# Nanobody substitutions against a stress responsive A/B barrel domain

An aspartate on a helix was the most distinctive residue of this site, a negative charge set close to a phenylalanine, a proline and an isoleucine. It belonged to the target, a stress responsive A/B barrel domain from Actinomycetes, and the binder facing it was a nanobody of 117 residues. All structures and changes in binding described here were computed, and none was measured.

Target sequence: MPVAHVVTFTFVPGTPPETIAALSDGLRAVSAACTGIESYHHGGDLGLRPGTADYAIAAVFSDRDALARYLTHPEHLRVNADFGPIIAAKSSAQFAAGHQEQKVGRP

Starting nanobody: QVQLVESGGGLVQAGGSLRLSCAASGIDFSRSVMAWYRQDPGKQRALVARIFFYGITIYDDSVKGRFTISRDNAKNTVHLQMNSLKPEDTAVYYCNAYDYSNIKEYWGQGTQVTVSS

Computed backbone of the complex, before any changes:
């Protein structure tokens, strides 16, 4: 059963854009080092609505074991330790992504 | 080529002070998390102090109030001011860097600190 994993961050006020860029580079490296990731999206909030967080991760893992390997991966632990001090608030949820319907392709 | 070069180690009497320095080259220092680790014989390296490129510092509980980590981004150096030294502080001290531009960890060669009773 594929598992969706969604996280939002709000940063400490005044966090420089280059610090956020370093976080993004670290997350990209973690996703590249882990197996069983079906999709992995992350980035800064677009500001399309009021009251949104500053940053999000939206990923789909092939199963619970793939998510567990990601959450406990040494590079993930490093990113959490290194960037935890600039994260003022964090929310997350994991839910069953289900089977995607096959798209009707070309004949 | 990346180099982390430690200096300032040596022999000192208990209660004394030392200032360790680490000169970094070949890394993106402004995007590197810098740290000092120590290693006792037969043990794994243990964190002593860490300083983030955004200014926050973290210390092992055994050195809080006695050691101060600092960085100079203009000179690409990190320092460890070690005050009120104890014989238990005797170890090899290593400079450590994690460079988020290269996604890689680097280690210096280490400098010996010996605190005599």
């Amino acid at each position: 059963m594929p598992v969706a994993h969604v996280v939002t961050f709000t940063f400490v006020p005044g966090t420089p854009p280059e610090t956020i860029a370093a976080l993004s580079d670290g997350l990209r490296a973690v996703s590249a080092a882990c197996t069983g990731i079906e999709s992995y999206h992350h980035g800064g909030d677009l500001g399309l609505r009021p009251g949104t967080a500053d940053y999000a991760i939206a990923a789909v893992f092939s199963d619970r074991d793939a998510l567990a390997r990601y959450l406990t991966h040494p590079e993930h632990l490093r990113v959490n330790a290194d960037f935890g001090p600039i994260i003022a608030a964090k929310s997350s949820a994991q839910f069953a992504a289900g089977h995607q319907e096959q798209k009707v392709g070309r004949p | 080529q990346v180099q982390l070069v430690e200096s300032g180690g040596g022999l000192v009497q208990a209660g004394g002070s030392l200032r360790l320095s680490c000169a970094a080259s070949g890394i993106d220092f402004s995007r590197s998390v810098m740290a000092w680790y120590r290693q006792d014989p037969g043990k794994q390296r243990a964190l002593v102090a860490r300083i983030f490129f955004y200014g926050i510092t973290i210390y092992d509980d055994s050195v809080k109030g006695r050691f101060t980590i600092s960085r100079d981004n203009a000179k690409n150096t990190v320092h460890l001011q070690m005050n009120s030294l104890k014989p238990e502080d005797t170890a090899v001290y290593y400079c450590n860097a994690y460079d988020y531009s290269n996604i890689k960890e680097y280690w210096g060669q280490g400098t010996q600190v010996t605190v005599s009773s």

Residues are numbered sequentially along each chain, without an antibody numbering scheme. The site comprised two helical stretches of the target, Glu18 to Ala29 and Glu75 to Ile86, with that aspartate at position 82. The nanobody met it with CDR1 (Arg31, Val33), CDR2 (Phe52, Phe53, Tyr54, Ile56) and CDR3 (Tyr98, Tyr100, Ile103, Glu105). A script chose the substitutions, and each mutant was built on and compared with the best design so far.

## 1. Arg31Lys/Phe53Met

In CDR1, Arg31 formed a salt bridge with target Asp25, hydrogen-bonded to the Ala21 backbone and lay against Ala22. In CDR2, Phe53 rested on target Thr19, Ala22 and Phe83. Together the substitutions raised predicted affinity, and both were carried forward.

Lys31 kept the salt bridge and touched both alanines, without the hydrogen bond, while Met53 retained Thr19 and Phe83. Binder Ile56 slipped from target Pro85, and binder Glu105 lost its salt bridge to target Arg78. The thinner contacts did not explain the gain, which could not be assigned to either substitution.

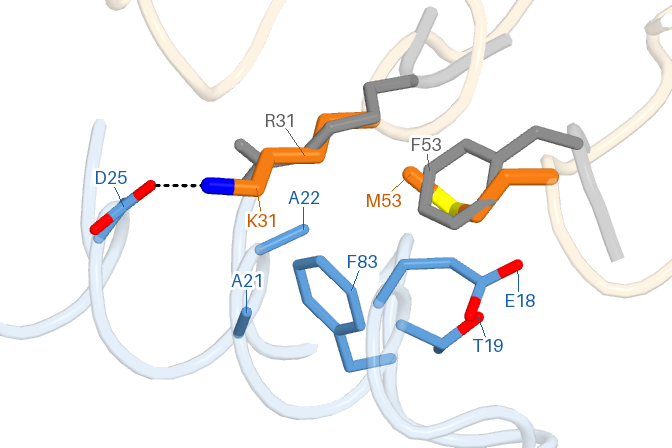
Arg31Lys/Phe53Met near target Thr19, Ala21, Ala22, Asp25 and Phe83, with old side chains gray, new ones orange and target residues blue. These views use one predicted model apiece and draw its polar contacts as dashes; some don't hold up in repeat predictions, and the text doesn't count them.

## 2. Phe52Leu/Ile56Trp

Both positions lay in CDR2, where Phe52 leaned on target Asp82 and Ile56 only grazed target Pro85. The expectation from the model was that this pair weakened binding greatly, and it was dropped.

Leu52 still met Asp82 and Trp56 reached Pro85, but binder Met53 lost target Thr19. The bulky indole may have shifted the loop, although the two substitutions were not separated.

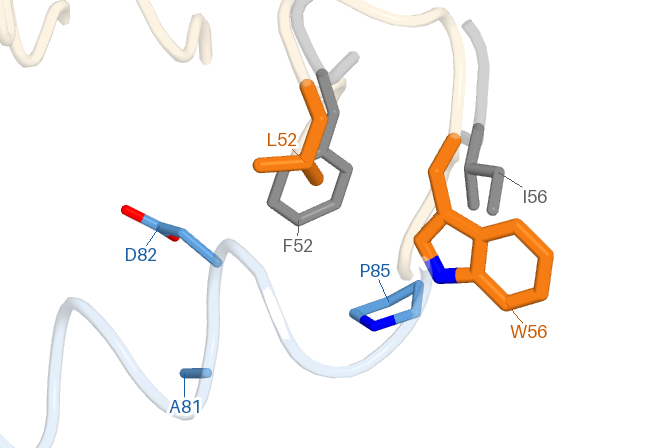
Phe52Leu/Ile56Trp beside target Ala81, Asp82 and Pro85.

## 3. Phe52Thr/Met53Pro

Binder Phe52 contacted target Asp82, and its neighbor Met53 contacted target Thr19 and Phe83. When these substitutions entered the best design so far, predicted binding was much weakened.

The mutant could not be placed reliably on the target, so its contacts were unknown. Proline restricts the backbone and threonine is much smaller than phenylalanine, and either could have disturbed CDR2.

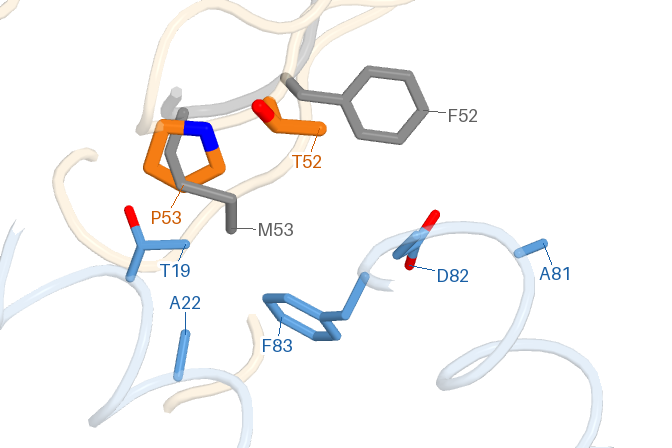
Phe52Thr/Met53Pro with target Thr19, Ala22, Asp82 and Phe83.

## 4. Tyr54Phe/Tyr100Arg

Tyr54 in CDR2 covered target Thr19, Pro85 and Ile86 and hydrogen-bonded to the Asp82 backbone. Tyr100 in CDR3 lay across target Ala22, Gly26, Asp82 and Phe83, also hydrogen-bonding to Asp82. Computed binding after the double substitution deteriorated sharply.

No dependable model of the complex emerged. One hydroxyl had gone and a charge had replaced a ring on a largely nonpolar patch, so either substitution might have been responsible.

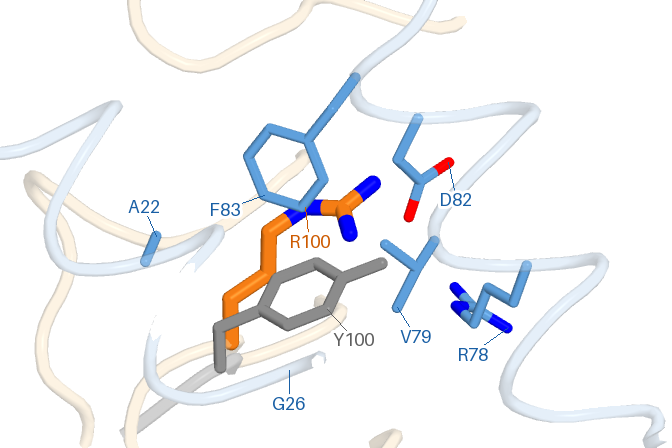
Tyr100Arg laid onto the earlier design's pose, near target Ala22, Gly26, Asp82 and Phe83.

## 5. Ser30Thr/Val33Gly

These CDR1 residues were marginal contacts, with Ser30 brushing target Glu18 and Val33 brushing target Asp82. Their replacement lowered predicted affinity by a wide margin.

The binding orientation became uncertain, which such light contacts did not explain. Glycine may have removed support for the nanobody's own loops, but it was not tested alone.

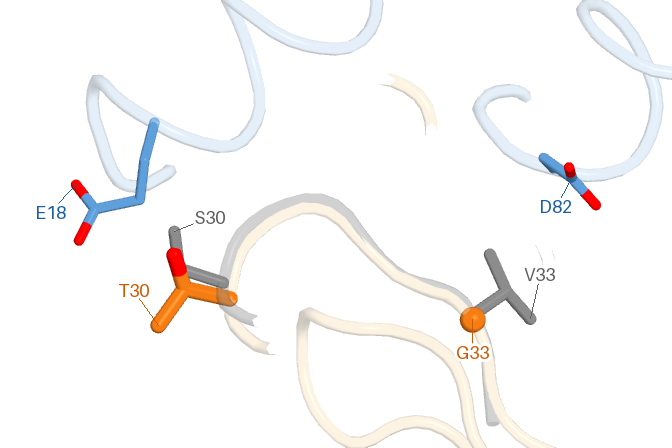
Ser30Thr/Val33Gly with target Glu18 and Asp82.

## 6. Tyr98Ile

Tyr98 in CDR3 hydrogen-bonded to target Glu75 and lay against target Arg78. Isoleucine here was expected to weaken binding severely.

The prediction settled on no convincing arrangement. Isoleucine is shorter and has neither a hydroxyl for the glutamate nor a flat ring for the arginine, so it probably served neither partner.

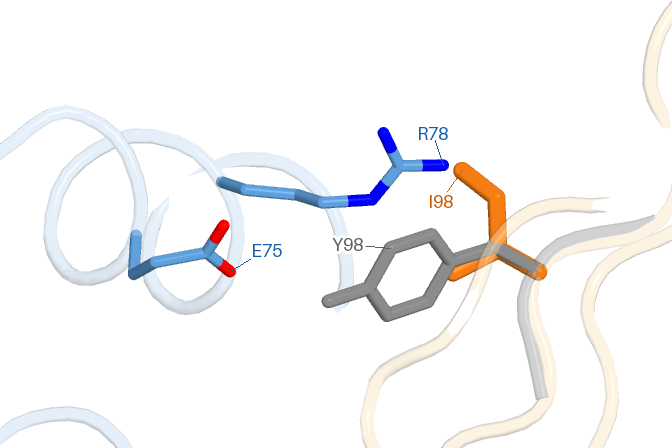
Tyr98Ile laid onto the earlier design's pose, beside target Glu75 and Arg78.

## 7. Ile103Ala

Ile103 in CDR3 rested on target Ala29, at one end of the site. With alanine in its place, modelled binding improved, and the mutant became the best design so far.

Ala103 hardly reached Ala29, and no new contact accounted for the gain. A small side chain may have let CDR3 settle more comfortably against the helix.

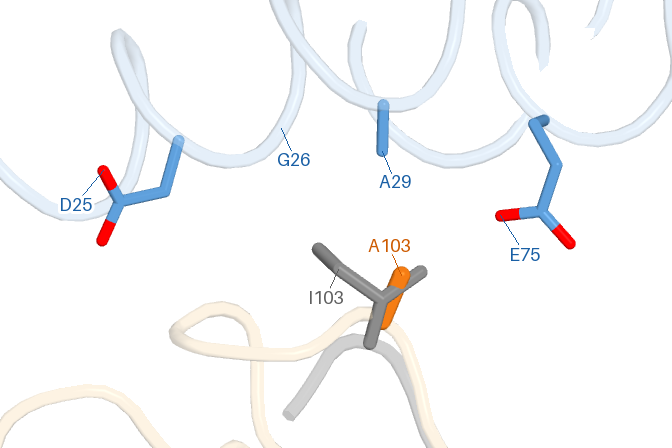
Ile103Ala near target Asp25, Gly26, Ala29 and Glu75.

## 8. Tyr98Asp/Tyr100Phe

Binder Tyr98 engaged target Glu75 and Arg78. Binder Tyr100 now touched Arg78 too, alongside target Ala22, Gly26, Phe83 and its hydrogen-bond partner Asp82. Predicted binding after these substitutions fell steeply.

The model gave no trustworthy placement. Both hydroxyls were gone, and Asp98 may have been repelled by Glu75, but the effects could not be disentangled.

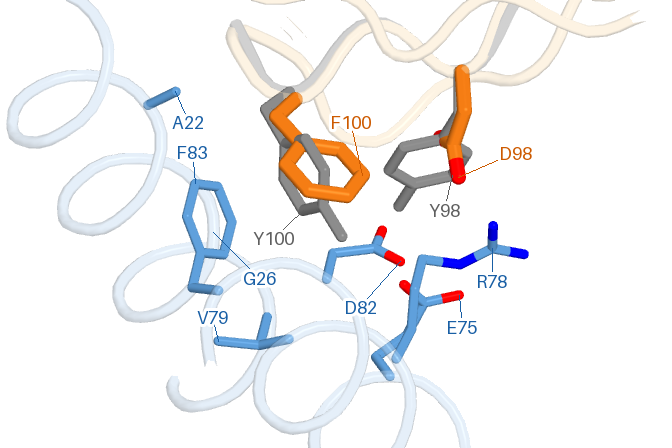
Tyr98Asp/Tyr100Phe laid onto the earlier design's pose, with target Glu75, Arg78, Asp82 and Phe83.

## 9. Asp28Thr

Asp28 in CDR1 had no lasting contact with the target. Changing it to threonine raised predicted affinity, and the substitution was kept.

Thr28 made no stable contact either, so the interface offered no direct explanation. Removing a negative charge could have helped against a site carrying several acidic residues, or the loop's shape could have changed.

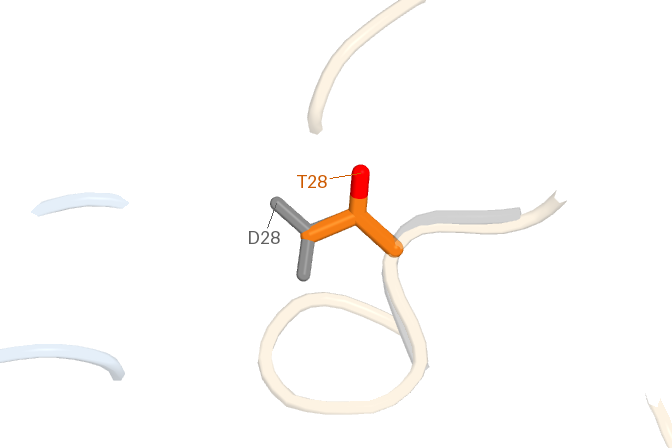
Asp28Thr, with no target residue close enough to be drawn.

## 10. Met53Phe/Ala103Thr

Met53 in CDR2 sat on target Thr19 and Phe83, while Ala103 in CDR3 skimmed target Ala29. The calculation suggested that this pair weakened binding substantially, and it was set aside.

Phe53 added target Ala22, and Thr103 pressed on Ala29. Binder Ile56 regained target Pro85, and binder Glu105 recovered its salt bridge to target Arg78. These contacts resembled those of the starting design and did not explain the loss: a fuller interface was no guarantee of a better prediction.

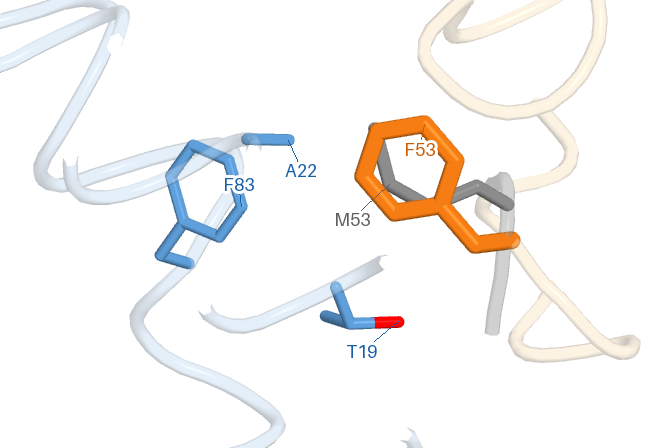
Met53Phe against target Thr19, Ala22 and Phe83.

## 11. Tyr54Lys

Binder Tyr54 spanned target Thr19, Pro85 and Ile86 and hydrogen-bonded to the Asp82 backbone. Once lysine was introduced, computed binding was greatly weakened.

The position of the nanobody was left in doubt. Although acidic residues were nearby, this patch was mostly nonpolar, and a flexible, charged chain was probably a poor replacement for a broad ring.

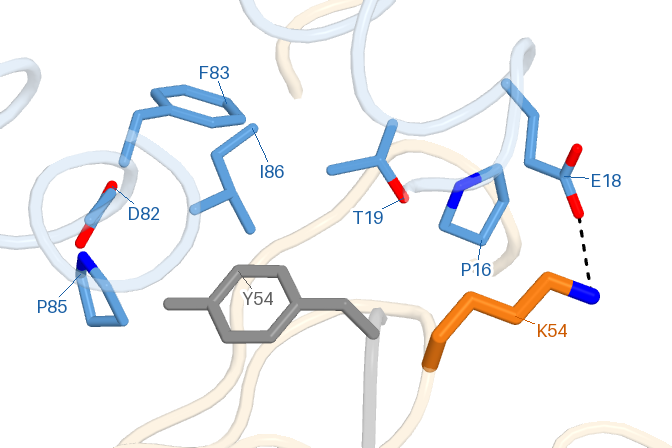
Tyr54Lys with target Thr19, Asp82, Pro85 and Ile86.

## 12. Met53Phe

Binder Met53, in contact with target Thr19 and Phe83, was this time replaced alone. Predicted binding deteriorated markedly.

No reliable complex was obtained, although phenylalanine had been accommodated in the starting design and in mutant 10. The result isolated a preference for methionine in this background, perhaps because its flexible chain fitted between the two helices more easily than a rigid ring.

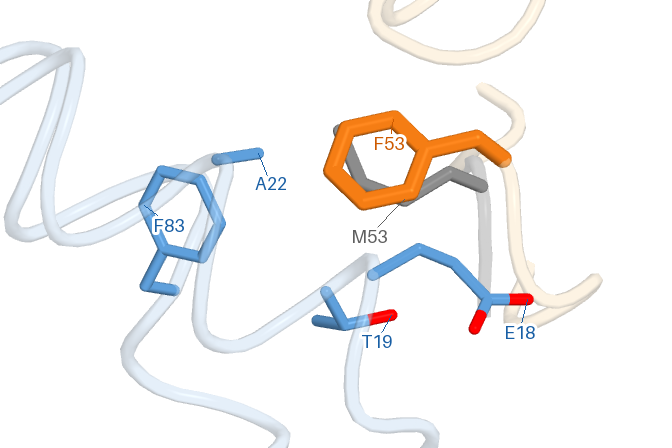
Met53Phe near target Glu18, Thr19, Ala22 and Phe83.

## 13. Lys31Phe/Phe52Thr

Binder Lys31 paired with target Asp25 and touched Ala21 and Ala22, while binder Phe52 lay on target Asp82. The two substitutions cut predicted affinity heavily.

Phe31 kept both alanine contacts but could not form the salt bridge, and Thr52 scarcely reached Asp82. That aspartate gained a contact with binder Val33 and a salt bridge with binder Arg50. These apparently failed to compensate for the lost charge pair, the reduced packing at position 52, or both.

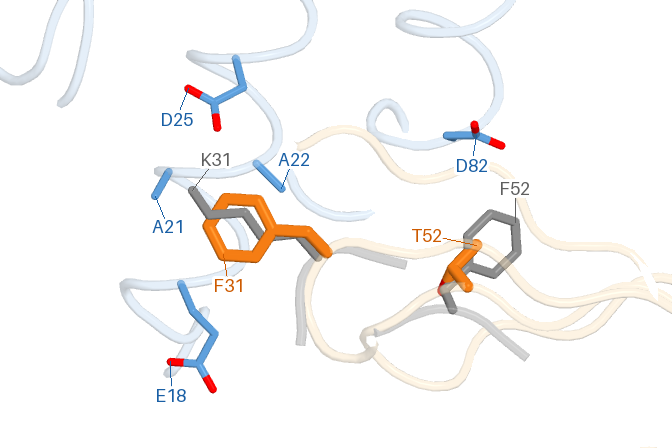
Lys31Phe/Phe52Thr with target Ala21, Ala22, Asp25 and Asp82.

## 14. Tyr98Glu/Tyr100Phe

In CDR3, Tyr98 hydrogen-bonded to target Glu75 and Tyr100 to target Asp82. Both touched Arg78, and Tyr100 also covered Ala22, Gly26 and Phe83. This pair of substitutions was expected to weaken binding drastically.

As with mutant 8, the model could not position the nanobody with confidence. The longer acid offered no rescue, but since both mutants carried Phe100, neither established the cost of an acid at position 98.

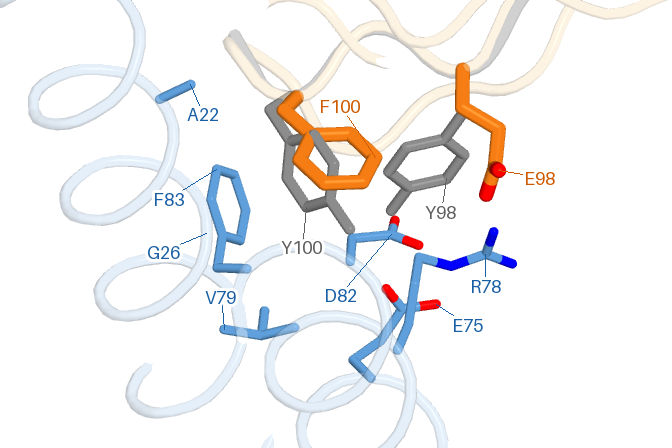
Tyr98Glu/Tyr100Phe laid onto the earlier design's pose, with target Glu75, Arg78, Asp82 and Phe83.

## 15. Ser30Asn/Tyr100Gly

Ser30 in CDR1 made only a glancing contact with target Glu18, whereas Tyr100 in CDR3 bridged both target helices and hydrogen-bonded to Asp82. With both substitutions in the best design so far, modelled binding was far weaker.

The resulting complex was too uncertain to interpret. Removing the whole tyrosine side chain seemed the likelier cause, though a contribution from Asn30 could not be excluded.

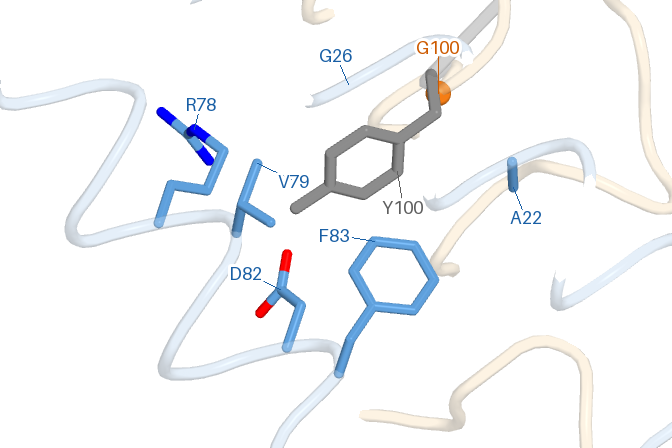
Tyr100Gly laid onto the earlier design's pose, near target Ala22, Gly26, Arg78, Asp82 and Phe83.

## 16. Phe52Leu/Ile56Leu

In CDR2, Phe52 rested on target Asp82 and Ile56 lay just within reach of target Pro85. Predicted binding after these substitutions improved, and both leucines were carried forward.

Leu52 maintained the Asp82 contact, Leu56 settled on Pro85, and binder Arg50 formed a salt bridge with Asp82. That bridge had also appeared in mutant 13, so shrinking residue 52 may have helped make room for it. Neither leucine earned sole credit. The contrast with mutant 2 cast suspicion on Trp56, although the backgrounds differed at positions 28 and 103.

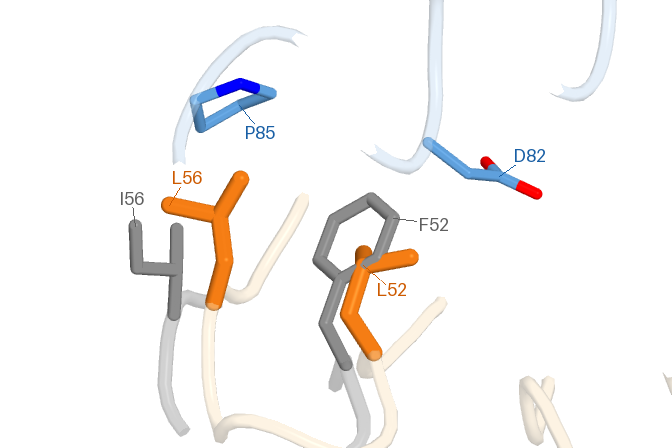
Phe52Leu/Ile56Leu beside target Asp82 and Pro85.

## 17. Tyr100Phe

Binder Tyr100 contacted target Ala22, Gly26, Arg78, Asp82 and Phe83, with a hydrogen bond to Asp82. Phenylalanine, which differs only by the hydroxyl, lowered predicted affinity dramatically.

There was no credible placement even with the ring preserved. This pointed to the hydroxyl's bond with Asp82 as an anchor, and its loss might have been enough to explain mutants 4, 8, 14 and 15.

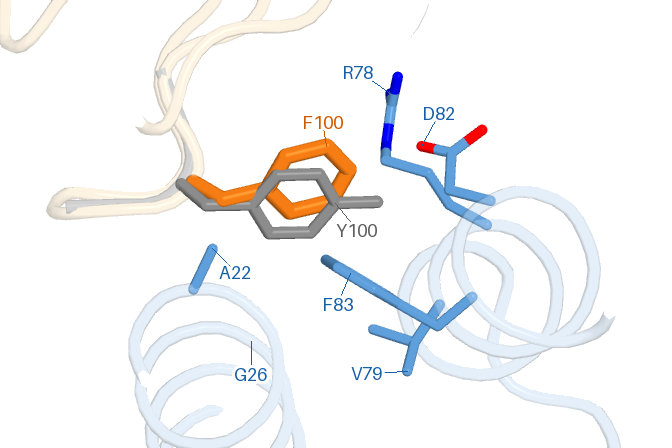
Tyr100Phe laid onto the earlier design's pose, with target Ala22, Gly26, Arg78, Asp82 and Phe83.

## 18. Lys31Arg/Leu52Thr

Binder Lys31 touched target Ala21 and Ala22 and formed a salt bridge with Asp25, while binder Leu52 leaned on target Asp82. The model indicated that this pair weakened binding, and it was not kept.

Arg31 preserved the salt bridge and the Ala22 contact but lost Ala21, and Thr52 only brushed Asp82. Either loss of packing could have mattered. The drop was smaller than for mutant 13, consistent with a benefit from positive charge at position 31, though the two were measured against different designs in the calculation.

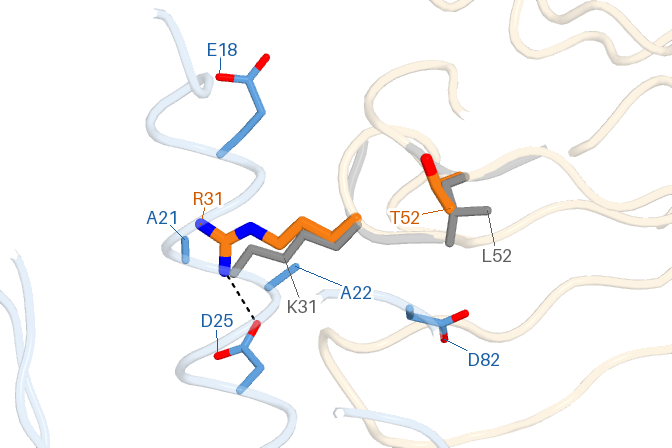
Lys31Arg/Leu52Thr with target Ala21, Ala22, Asp25 and Asp82.

## 19. Leu56Thr

Leu56 in CDR2 lay against target Pro85. When threonine was introduced, predicted binding was weakened, and leucine was retained.

Thr56 held no consistent contact with the target. It was probably too short and polar to cover the proline ring as leucine had.

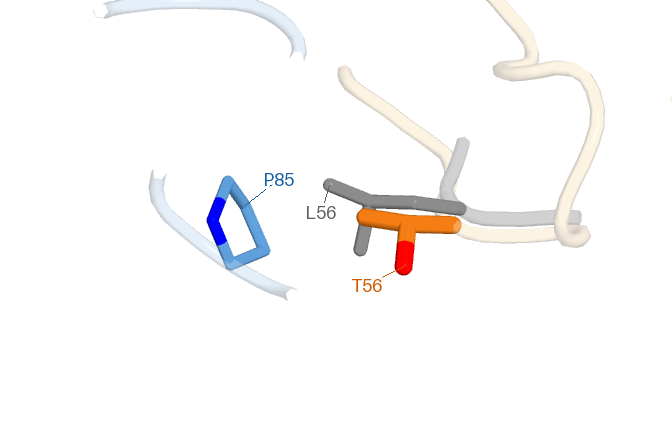
Leu56Thr beside target Pro85.

## The resulting design

The best design overall was mutant 16, which carried Asp28Thr/Arg31Lys/Phe52Leu/Phe53Met/Ile56Leu/Ile103Ala. It was predicted to bind far better than the starting nanobody, and its interface was modelled with confidence.

Final nanobody: QVQLVESGGGLVQAGGSLRLSCAASGITFSKSVMAWYRQDPGKQRALVARILMYGLTIYDDSVKGRFTISRDNAKNTVHLQMNSLKPEDTAVYYCNAYDYSNAKEYWGQGTQVTVSS

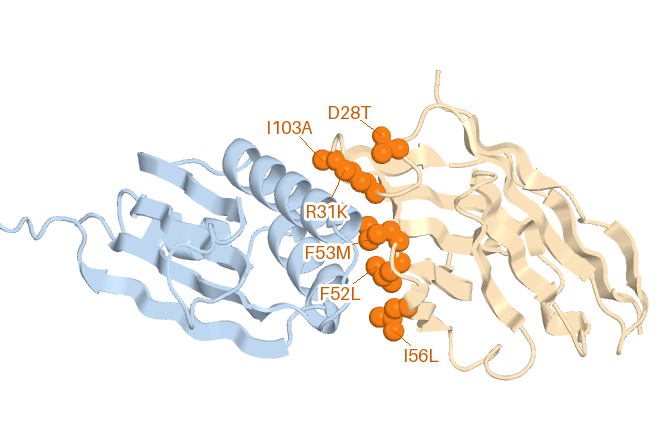
The whole final complex, with the target pale blue, the binder pale orange and the side chains that differ from the start as orange spheres.

## What the predictions favored

Three binder tyrosines carried the predicted interface, and each suffered badly when replaced alone. Tyr100 spanned the helices and appeared to need its hydroxyl for target Asp82. Tyr54 covered target Thr19, Pro85 and Ile86 while bonding to the Asp82 backbone, and Tyr98 served target Glu75 and Arg78.

Around them, the predictions favored medium-sized nonpolar side chains in CDR2: leucine at 52 against target Asp82, methionine at 53 against Phe83, and leucine at 56 against Pro85. The best design also placed positive charges opposite the target's aspartates, with Lys31 at Asp25 and Arg50 at Asp82, although neither was tested alone. Toward the edges, alanine was preferred to isoleucine at 103, and threonine to aspartate at 28.

The predictions argued against replacing any of the three tyrosines, restoring phenylalanine at 53, or shortening residue 56 to threonine. Threonine at 52, tryptophan at 56, proline at 53, phenylalanine at 31 and glycine at 33 appeared only in unfavorable pairs, so they remained suspect without being individually implicated. Added bulk and extra contacts were poor guides on this helical surface, where the favored design kept its tyrosines and fitted smaller side chains around them.